# Reading a minibinder interface on an Actinomycetes nitroreductase

The target is a nitroreductase from Actinomycetes: MTSRAERRYRVVTAFQRRVGNPLLRRMPFQTLLETTGRVSGLPRTTPVGGRRVGDTFWLVSEFGGRSQYVRNIAADPRVRVRIRGRWHTGTARPLPGDDPVARLRTLPRFNSAAVRALGAELLTVRVDLDG

The starting design is a 72-residue minibinder with three helices: SSEILAIMATAFLIAVAIVLILEKRIMKRREENGDDNEEKDEDDPDLPLLDELYGFIRYTHIAMALYIEENQ

The site combines hydrophobic patches with several arginines. On the target, a helical stretch carrying Phe15, Leu23 and Leu24 leads into a loop running from Met27 to Gln30. Arg84 and Arg86 form a basic patch, and the segment from Pro108 to Leu118 offers another surface, with Glu62 nearby. The binder's helix 3 spans most of this site, helix 1 lies against the loop, and helix 2 reaches the basic patch.

All structures here are computed, and every binding outcome is a prediction drawn from a modeled interface, with nothing measured. Each mutant is compared with the working design, meaning the best one up to that point.

## 1. Y54F

The Y54F mutant is predicted to gain affinity for the target. Binder Tyr54, in helix 3, lies against target Met27, Phe29 and Gln30 and hydrogen bonds to the Phe29 backbone. Phenylalanine gives up that bond, keeps the packing and also reaches target Leu24. Meanwhile, binder Glu23 picks up a bond to the Phe29 backbone, and both it and binder Val16 meet target Met27. The hydroxyl seems dispensable in these largely nonpolar surroundings. Y54F is carried forward.

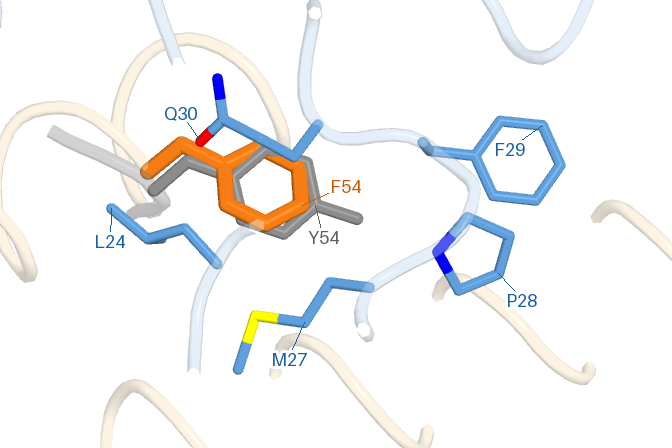
Y54F beside target Leu24, Met27, Phe29 and Gln30, with the old side chain in gray, the new one in orange and target residues in blue. Here and below, any dashes link polar atoms that lie close in one sampled model; the text counts only contacts that most of the models share.

## 2. R30N

For the R30N mutant, the modeled interface binds worse. Binder Arg30, in helix 1, rests on target Phe29 and hydrogen bonds to the backbone of target Arg84, despite the like charge of nearby target Arg86. Asparagine makes no lasting contact with the target, so arginine's reach probably outweighs any repulsion. Arg30 stays.

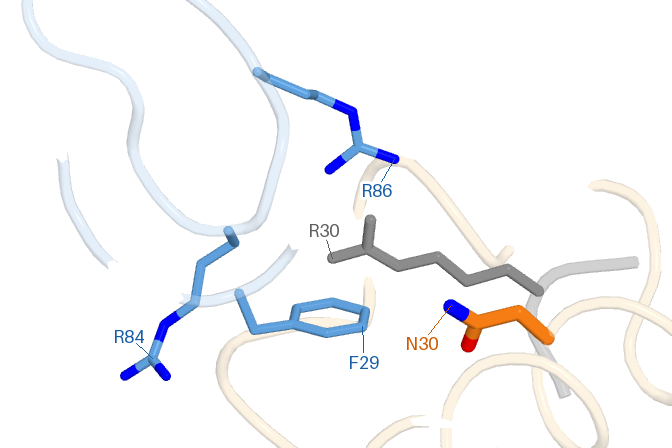
R30N with target Phe29, Arg84 and Arg86.

## 3. Y59L

Taken on its own, Y59L appears to favor binding in the model. In the working design, Tyr59 of helix 3 sits against target Ala113 and Ala114, and leucine keeps both partners. Elsewhere, binder His61 gains a hydrogen bond to the target Gly20 backbone, and the backbone of binder Asp35 gains one to target Arg86. Leucine may fit the small alanines more comfortably, though the local contacts don't settle it. Y59L joins Y54F in the working design.

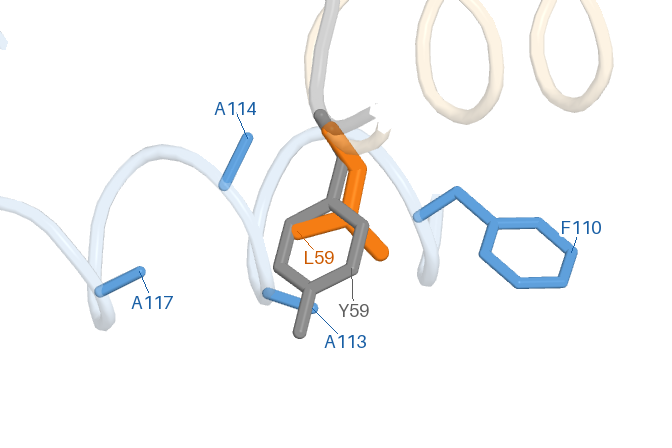
Y59L near target Phe110, Ala113, Ala114 and Ala117.

## 4. D51A

Were the binder to take on D51A, the expected result would be weaker binding. Asp51, in binder helix 3, forms a salt bridge with target Arg84 and touches target Pro108. Alanine has no charge to offer and only grazes the proline. Binder Glu42 pairs with Arg84 instead, apparently without making up the difference, so Asp51 is retained.

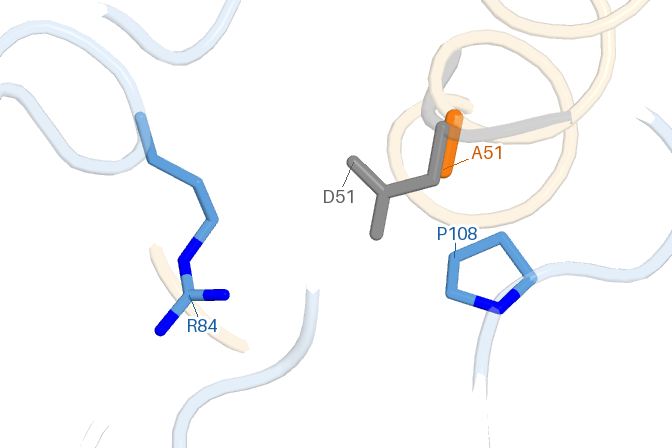
D51A alongside target Arg84 and Pro108.

## 5. R58G

The R58G mutant is predicted to lose a great deal of affinity. Arg58, in binder helix 3, pairs with target Glu62 and leans on target Ala114. With glycine there, the binder cannot be placed reliably on the target. Removing the side chain rules out its salt bridge, and glycine's flexibility may also loosen the helix. The substitution is dropped.

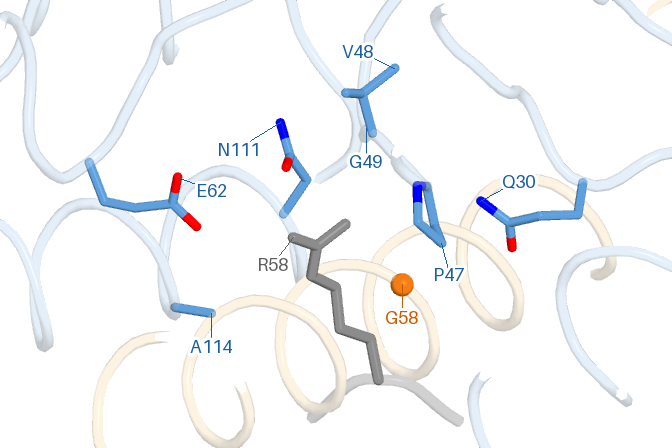
R58G among target residues including Val48, Glu62, Asn111 and Ala114.

## 6. L47K

With L47K, the computed interface binds worse. Binder Leu47, in helix 3, contacts both Phe29 and Arg84 of the target. Lysine still lies along Arg84, but it leaves Phe29 and sets one positive charge beside another. The salt bridge from binder Asp51 to that arginine also disappears. Lost packing and repulsion could both contribute, and Leu47 stays.

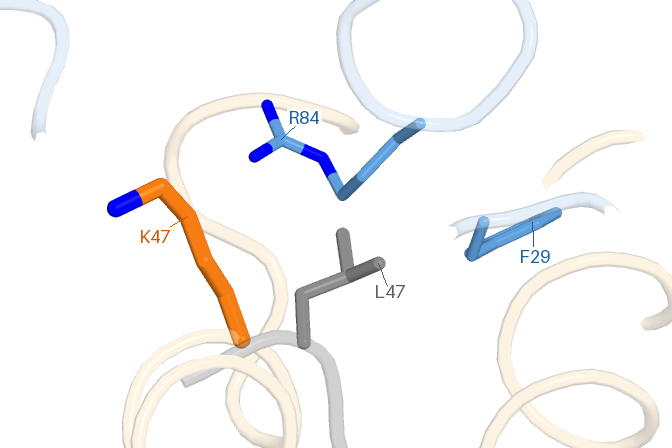
L47K next to target Phe29 and Arg84.

## 7. E23M

By itself, E23M appears to strongly disfavor binding in the model. Glu23, in binder helix 1, lies against target Pro28 and Phe29 and hydrogen bonds to the Phe29 backbone. Methionine keeps these neighbors and adds target Met27, but the bond is gone. Extra nonpolar contact seems a poor trade for a polar anchor on this loop, so the working design keeps Glu23.

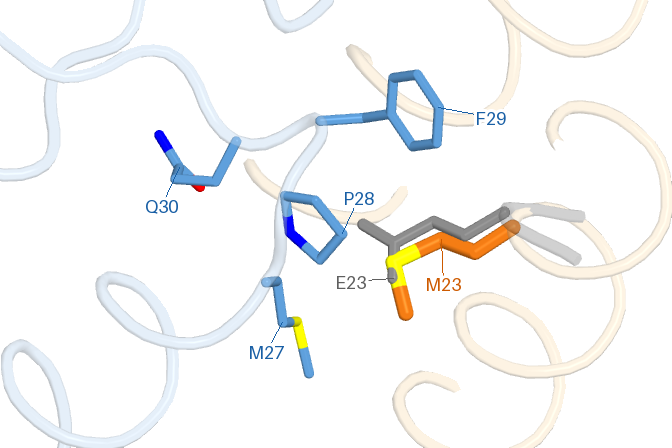
E23M at the target loop from Met27 to Gln30.

## 8. D51P

Adopting D51P would bring a large loss of predicted binding. Binder Asp51 engages target Arg84 and Pro108, whereas the proline mutant yields no dependable bound structure. Like alanine, proline cannot make the salt bridge. It also restricts the backbone and lacks an amide hydrogen, which may disturb helix 3 and explain the heavier penalty. It is not kept.

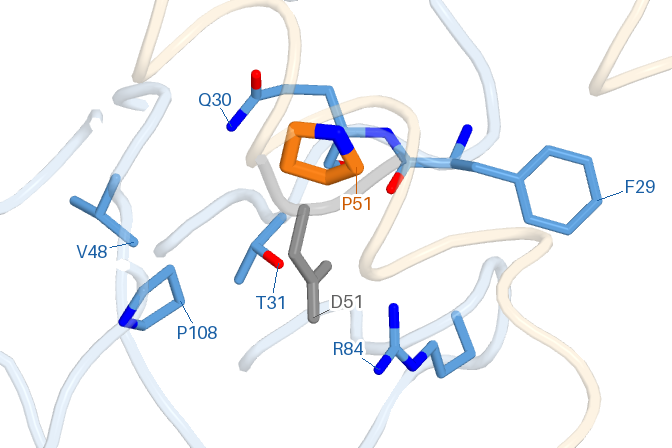
The D51P mutant laid onto the earlier design's pose, with target residues including Phe29, Arg84 and Pro108.

## 9. F54L

The F54L mutant is expected to lose affinity by a wide margin. Binder Phe54 spans target Met27, Phe29 and Gln30, while leucine holds on to Gln30 alone. Binder Val19 and Ile57 now meet target Met27, but do not rescue the result. Since tyrosine and phenylalanine both cover the loop, the size and flat shape of a ring probably matter beyond simple hydrophobicity. Phe54 stays.

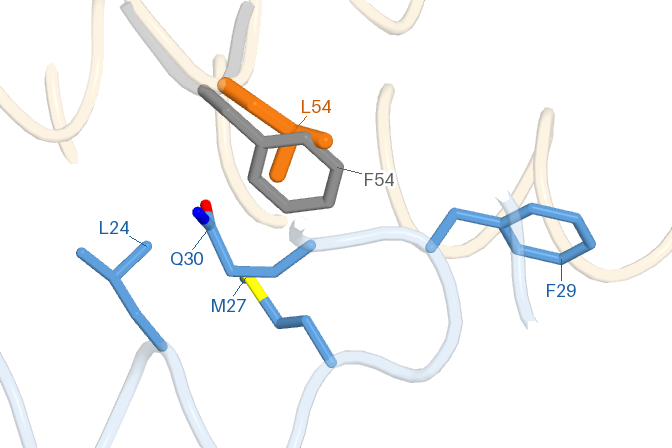
F54L with target Leu24, Met27, Phe29 and Gln30.

## 10. L59V

For the L59V mutant, the interface is predicted to bind worse. Binder Leu59 covers target Ala113 and Ala114, but valine reaches only Ala114. Valine is shorter and branches close to the backbone, which also makes it a poorer helix former. Either property could account for the drop, and Leu59 is retained.

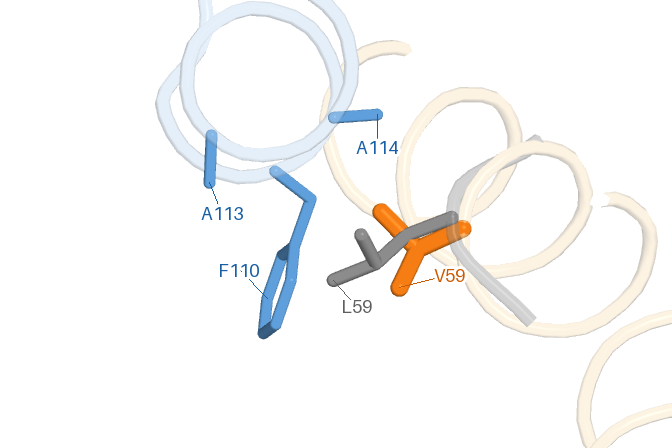
L59V beside target Phe110, Ala113 and Ala114.

## 11. H61S

Taken alone, H61S appears neutral for predicted binding. His61, in binder helix 3, lies across target Phe15, Gln16, Val19 and Gly20, with hydrogen bonds to the backbones of Phe15 and Gly20. Serine keeps just the packing against Phe15. The contacts don't explain this tolerance, a reminder that a well-connected residue need not contribute much. The working design is unchanged.

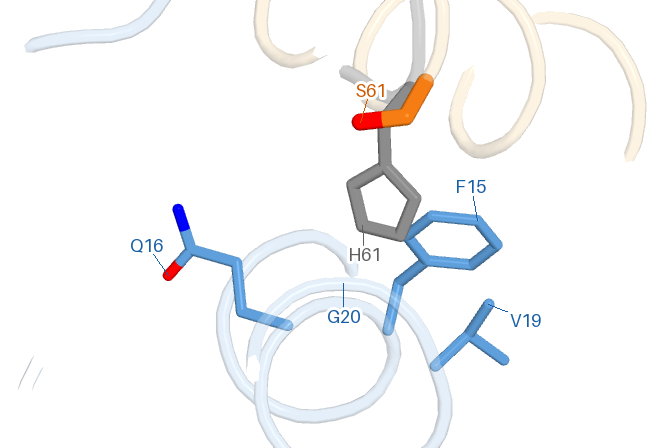
H61S facing target Phe15, Gln16, Val19 and Gly20.

## 12. E52F

If the binder took on E52F, computed binding would fall sharply. Glu52, in binder helix 3, nestles against target Pro108, Arg109 and Phe110 and hydrogen bonds to the backbones of the latter two. The mutant has no trustworthy placement on the target. A carboxylate suits the exposed amides at the start of a target helix, and a bulky ring presumably cannot fill that role. Glu52 stays.

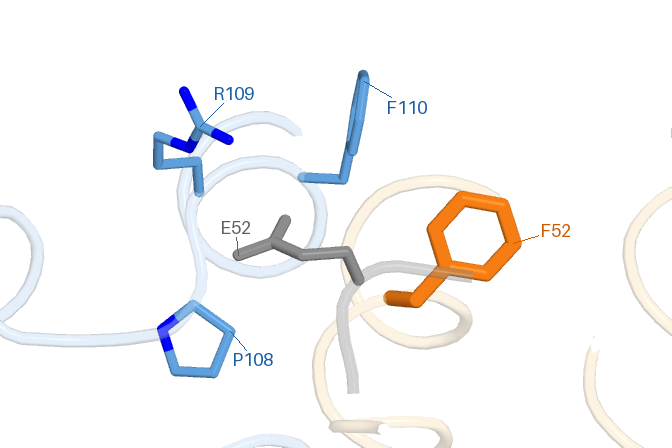
The E52F mutant laid onto the earlier design's pose, beside target Pro108, Arg109 and Phe110.

## 13. H61P

The H61P mutant is predicted to lose substantial affinity. Where binder His61 lies along the target helix from Phe15 to Gly20, proline leaves the bound arrangement too uncertain to read. Serine is tolerated here, so losing the imidazole is unlikely to be the main cause. More plausibly, proline interrupts the backbone hydrogen bonding of helix 3. The substitution is set aside.

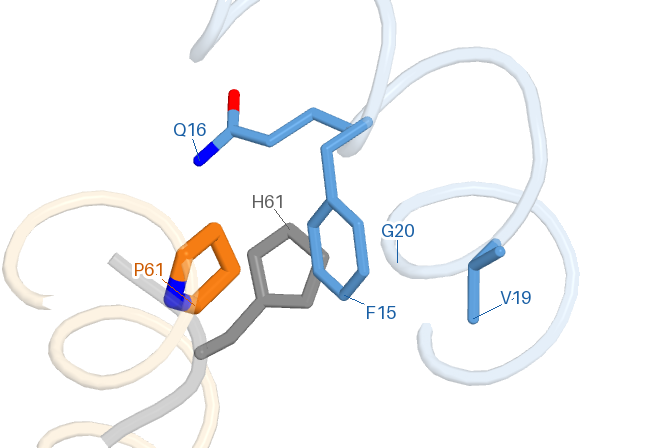
H61P with target Phe15, Gln16, Val19 and Gly20.

## 14. F56L

With F56L, the modeled interface binds about as well as before. Phe56, in binder helix 3, rests against target Phe110, and leucine does the same. Next door, binder Ile57 gains contact with target Leu24 and Met27. A sizable nonpolar side chain seems sufficient at position 56, with no clear need for a ring. Phe56 remains in the working design.

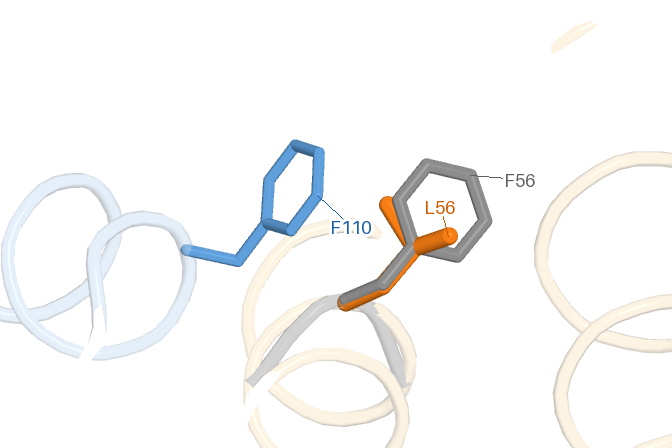
F56L next to target Phe110.

## 15. G55K

On its own, G55K appears to weigh heavily against predicted binding. Gly55, in binder helix 3, just brushes target Phe110 and Asn111, and lysine makes only glancing contact with target Arg109. Farther away, binder Arg30 loses target Phe29 and binder Leu47 loses target Arg84. Glycine probably permits a close approach that a long, charged side chain disrupts. Gly55 stays.

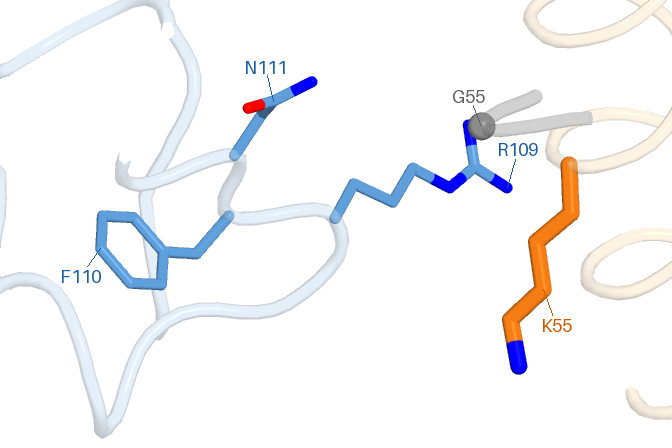
G55K near target Arg109, Phe110 and Asn111.

## 16. L47E

Were L47E introduced, the predicted result would be a large loss of binding. Glutamate preserves binder Leu47's packing and backbone hydrogen bond with target Arg84, and even adds a salt bridge to it, but no longer touches target Phe29. Lysine loses that same contact, so nonpolar packing is the likely requirement. The contacts don't show why glutamate fares worse than lysine. Leu47 is kept.

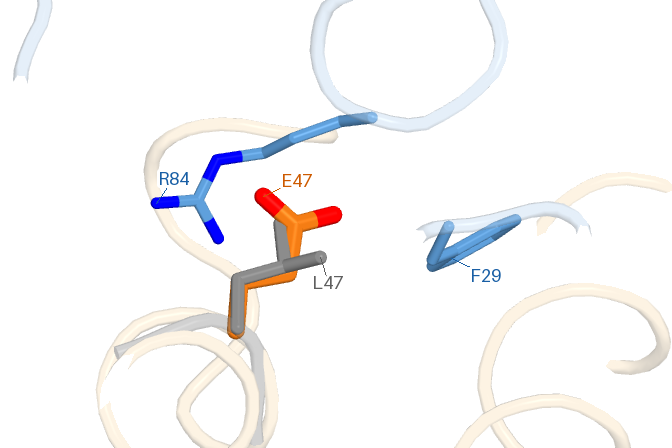
L47E alongside target Phe29 and Arg84.

## 17. R58K

The R58K mutant is expected to keep roughly the affinity of the working design. Like binder Arg58, lysine forms a salt bridge with target Glu62 and touches target Ala114, and it adds a hydrogen bond to target Asn111. Together with the glycine result, this suggests that a long, positive side chain is what counts. With no clear gain, Arg58 stays.

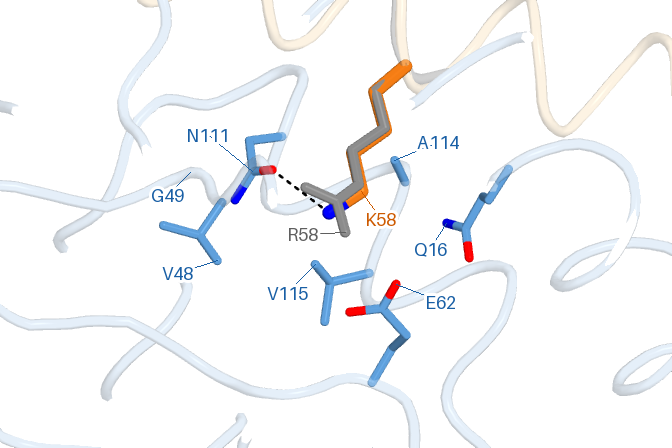
R58K among target residues including Glu62, Asn111 and Ala114.

## 18. F12H

For the F12H mutant, the interface is predicted to bind better. Phe12, in binder helix 1, lies against target Leu23, which histidine only skims. Binder His61 gains contact with target Leu24 and loses its bond to the target Gly20 backbone. A smaller, more polar ring may let the binder settle differently, but the contacts give no clear explanation. F12H is carried forward with Y54F and Y59L.

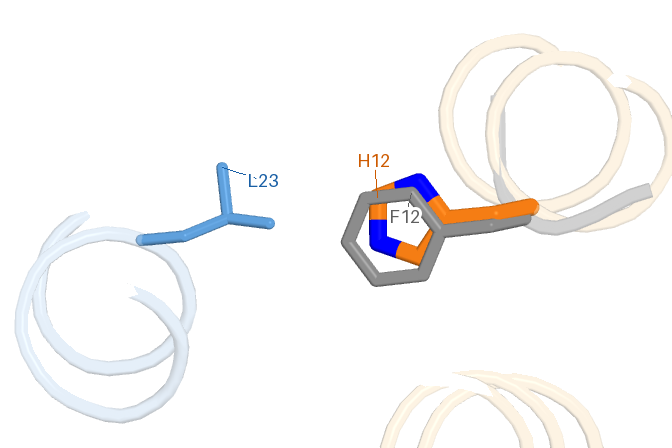
F12H beside target Leu23.

## 19. H61P with His12 present

Added to the updated working design, H61P appears to disfavor binding in the model. Binder His61 now contacts target Phe15, Gly20 and Leu24, and proline retains only Phe15. Along helix 3, binder Ile62 and Leu66 lose target Val12 and binder Ala65 loses target Phe15, while binder Glu69 gains contacts with target Arg4 and Arg8. That pattern fits a bent or shifted helix. His61 stays.

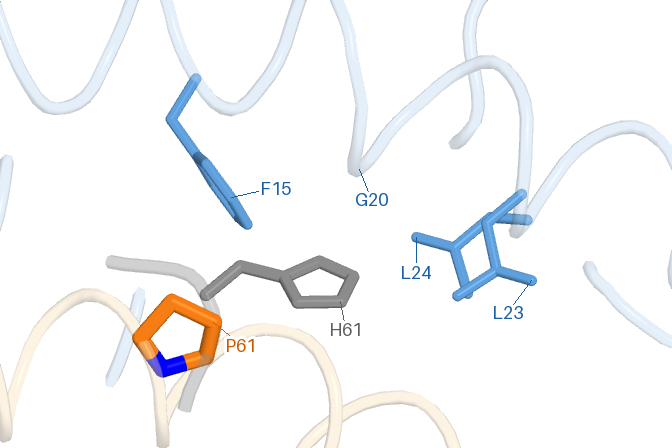
H61P with target Phe15, Gly20, Leu23 and Leu24.

## What this target wants from a binder

The best design carries F12H, Y54F and Y59L, and is predicted to bind far better than the start, with a confidently modeled interface: SSEILAIMATAHLIAVAIVLILEKRIMKRREENGDDNEEKDEDDPDLPLLDELFGFIRLTHIAMALYIEENQ

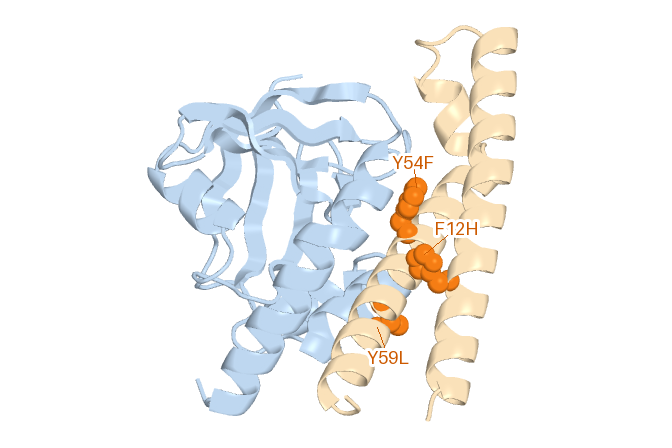
The whole final complex, with the target in pale blue, the binder in pale orange and the side chains from F12H, Y54F and Y59L as orange spheres.

The predictions favor a binder that surrounds the target's Phe29 loop. That means an aromatic ring at binder position 54, preferably phenylalanine, nonpolar leucine at 47, glutamate at 23 to bond with the loop backbone, and the reach of arginine at 30.

Along helix 3, they favor binder Asp51 opposite target Arg84, binder Glu52 against the backbone of target Arg109 and Phe110, and arginine or lysine at 58 opposite target Glu62. Position 55 does better as glycine than as lysine, and leucine is the best of the residues tried at 59. There is more freedom at 56, which accepts leucine, and at 61, which accepts serine. In helix 1, histidine is preferred to phenylalanine at 12.

The predictions argue against proline at binder positions 51 and 61, glycine at 58, either charge at 47, and nonpolar replacements for the acidic residues at 23, 51 and 52.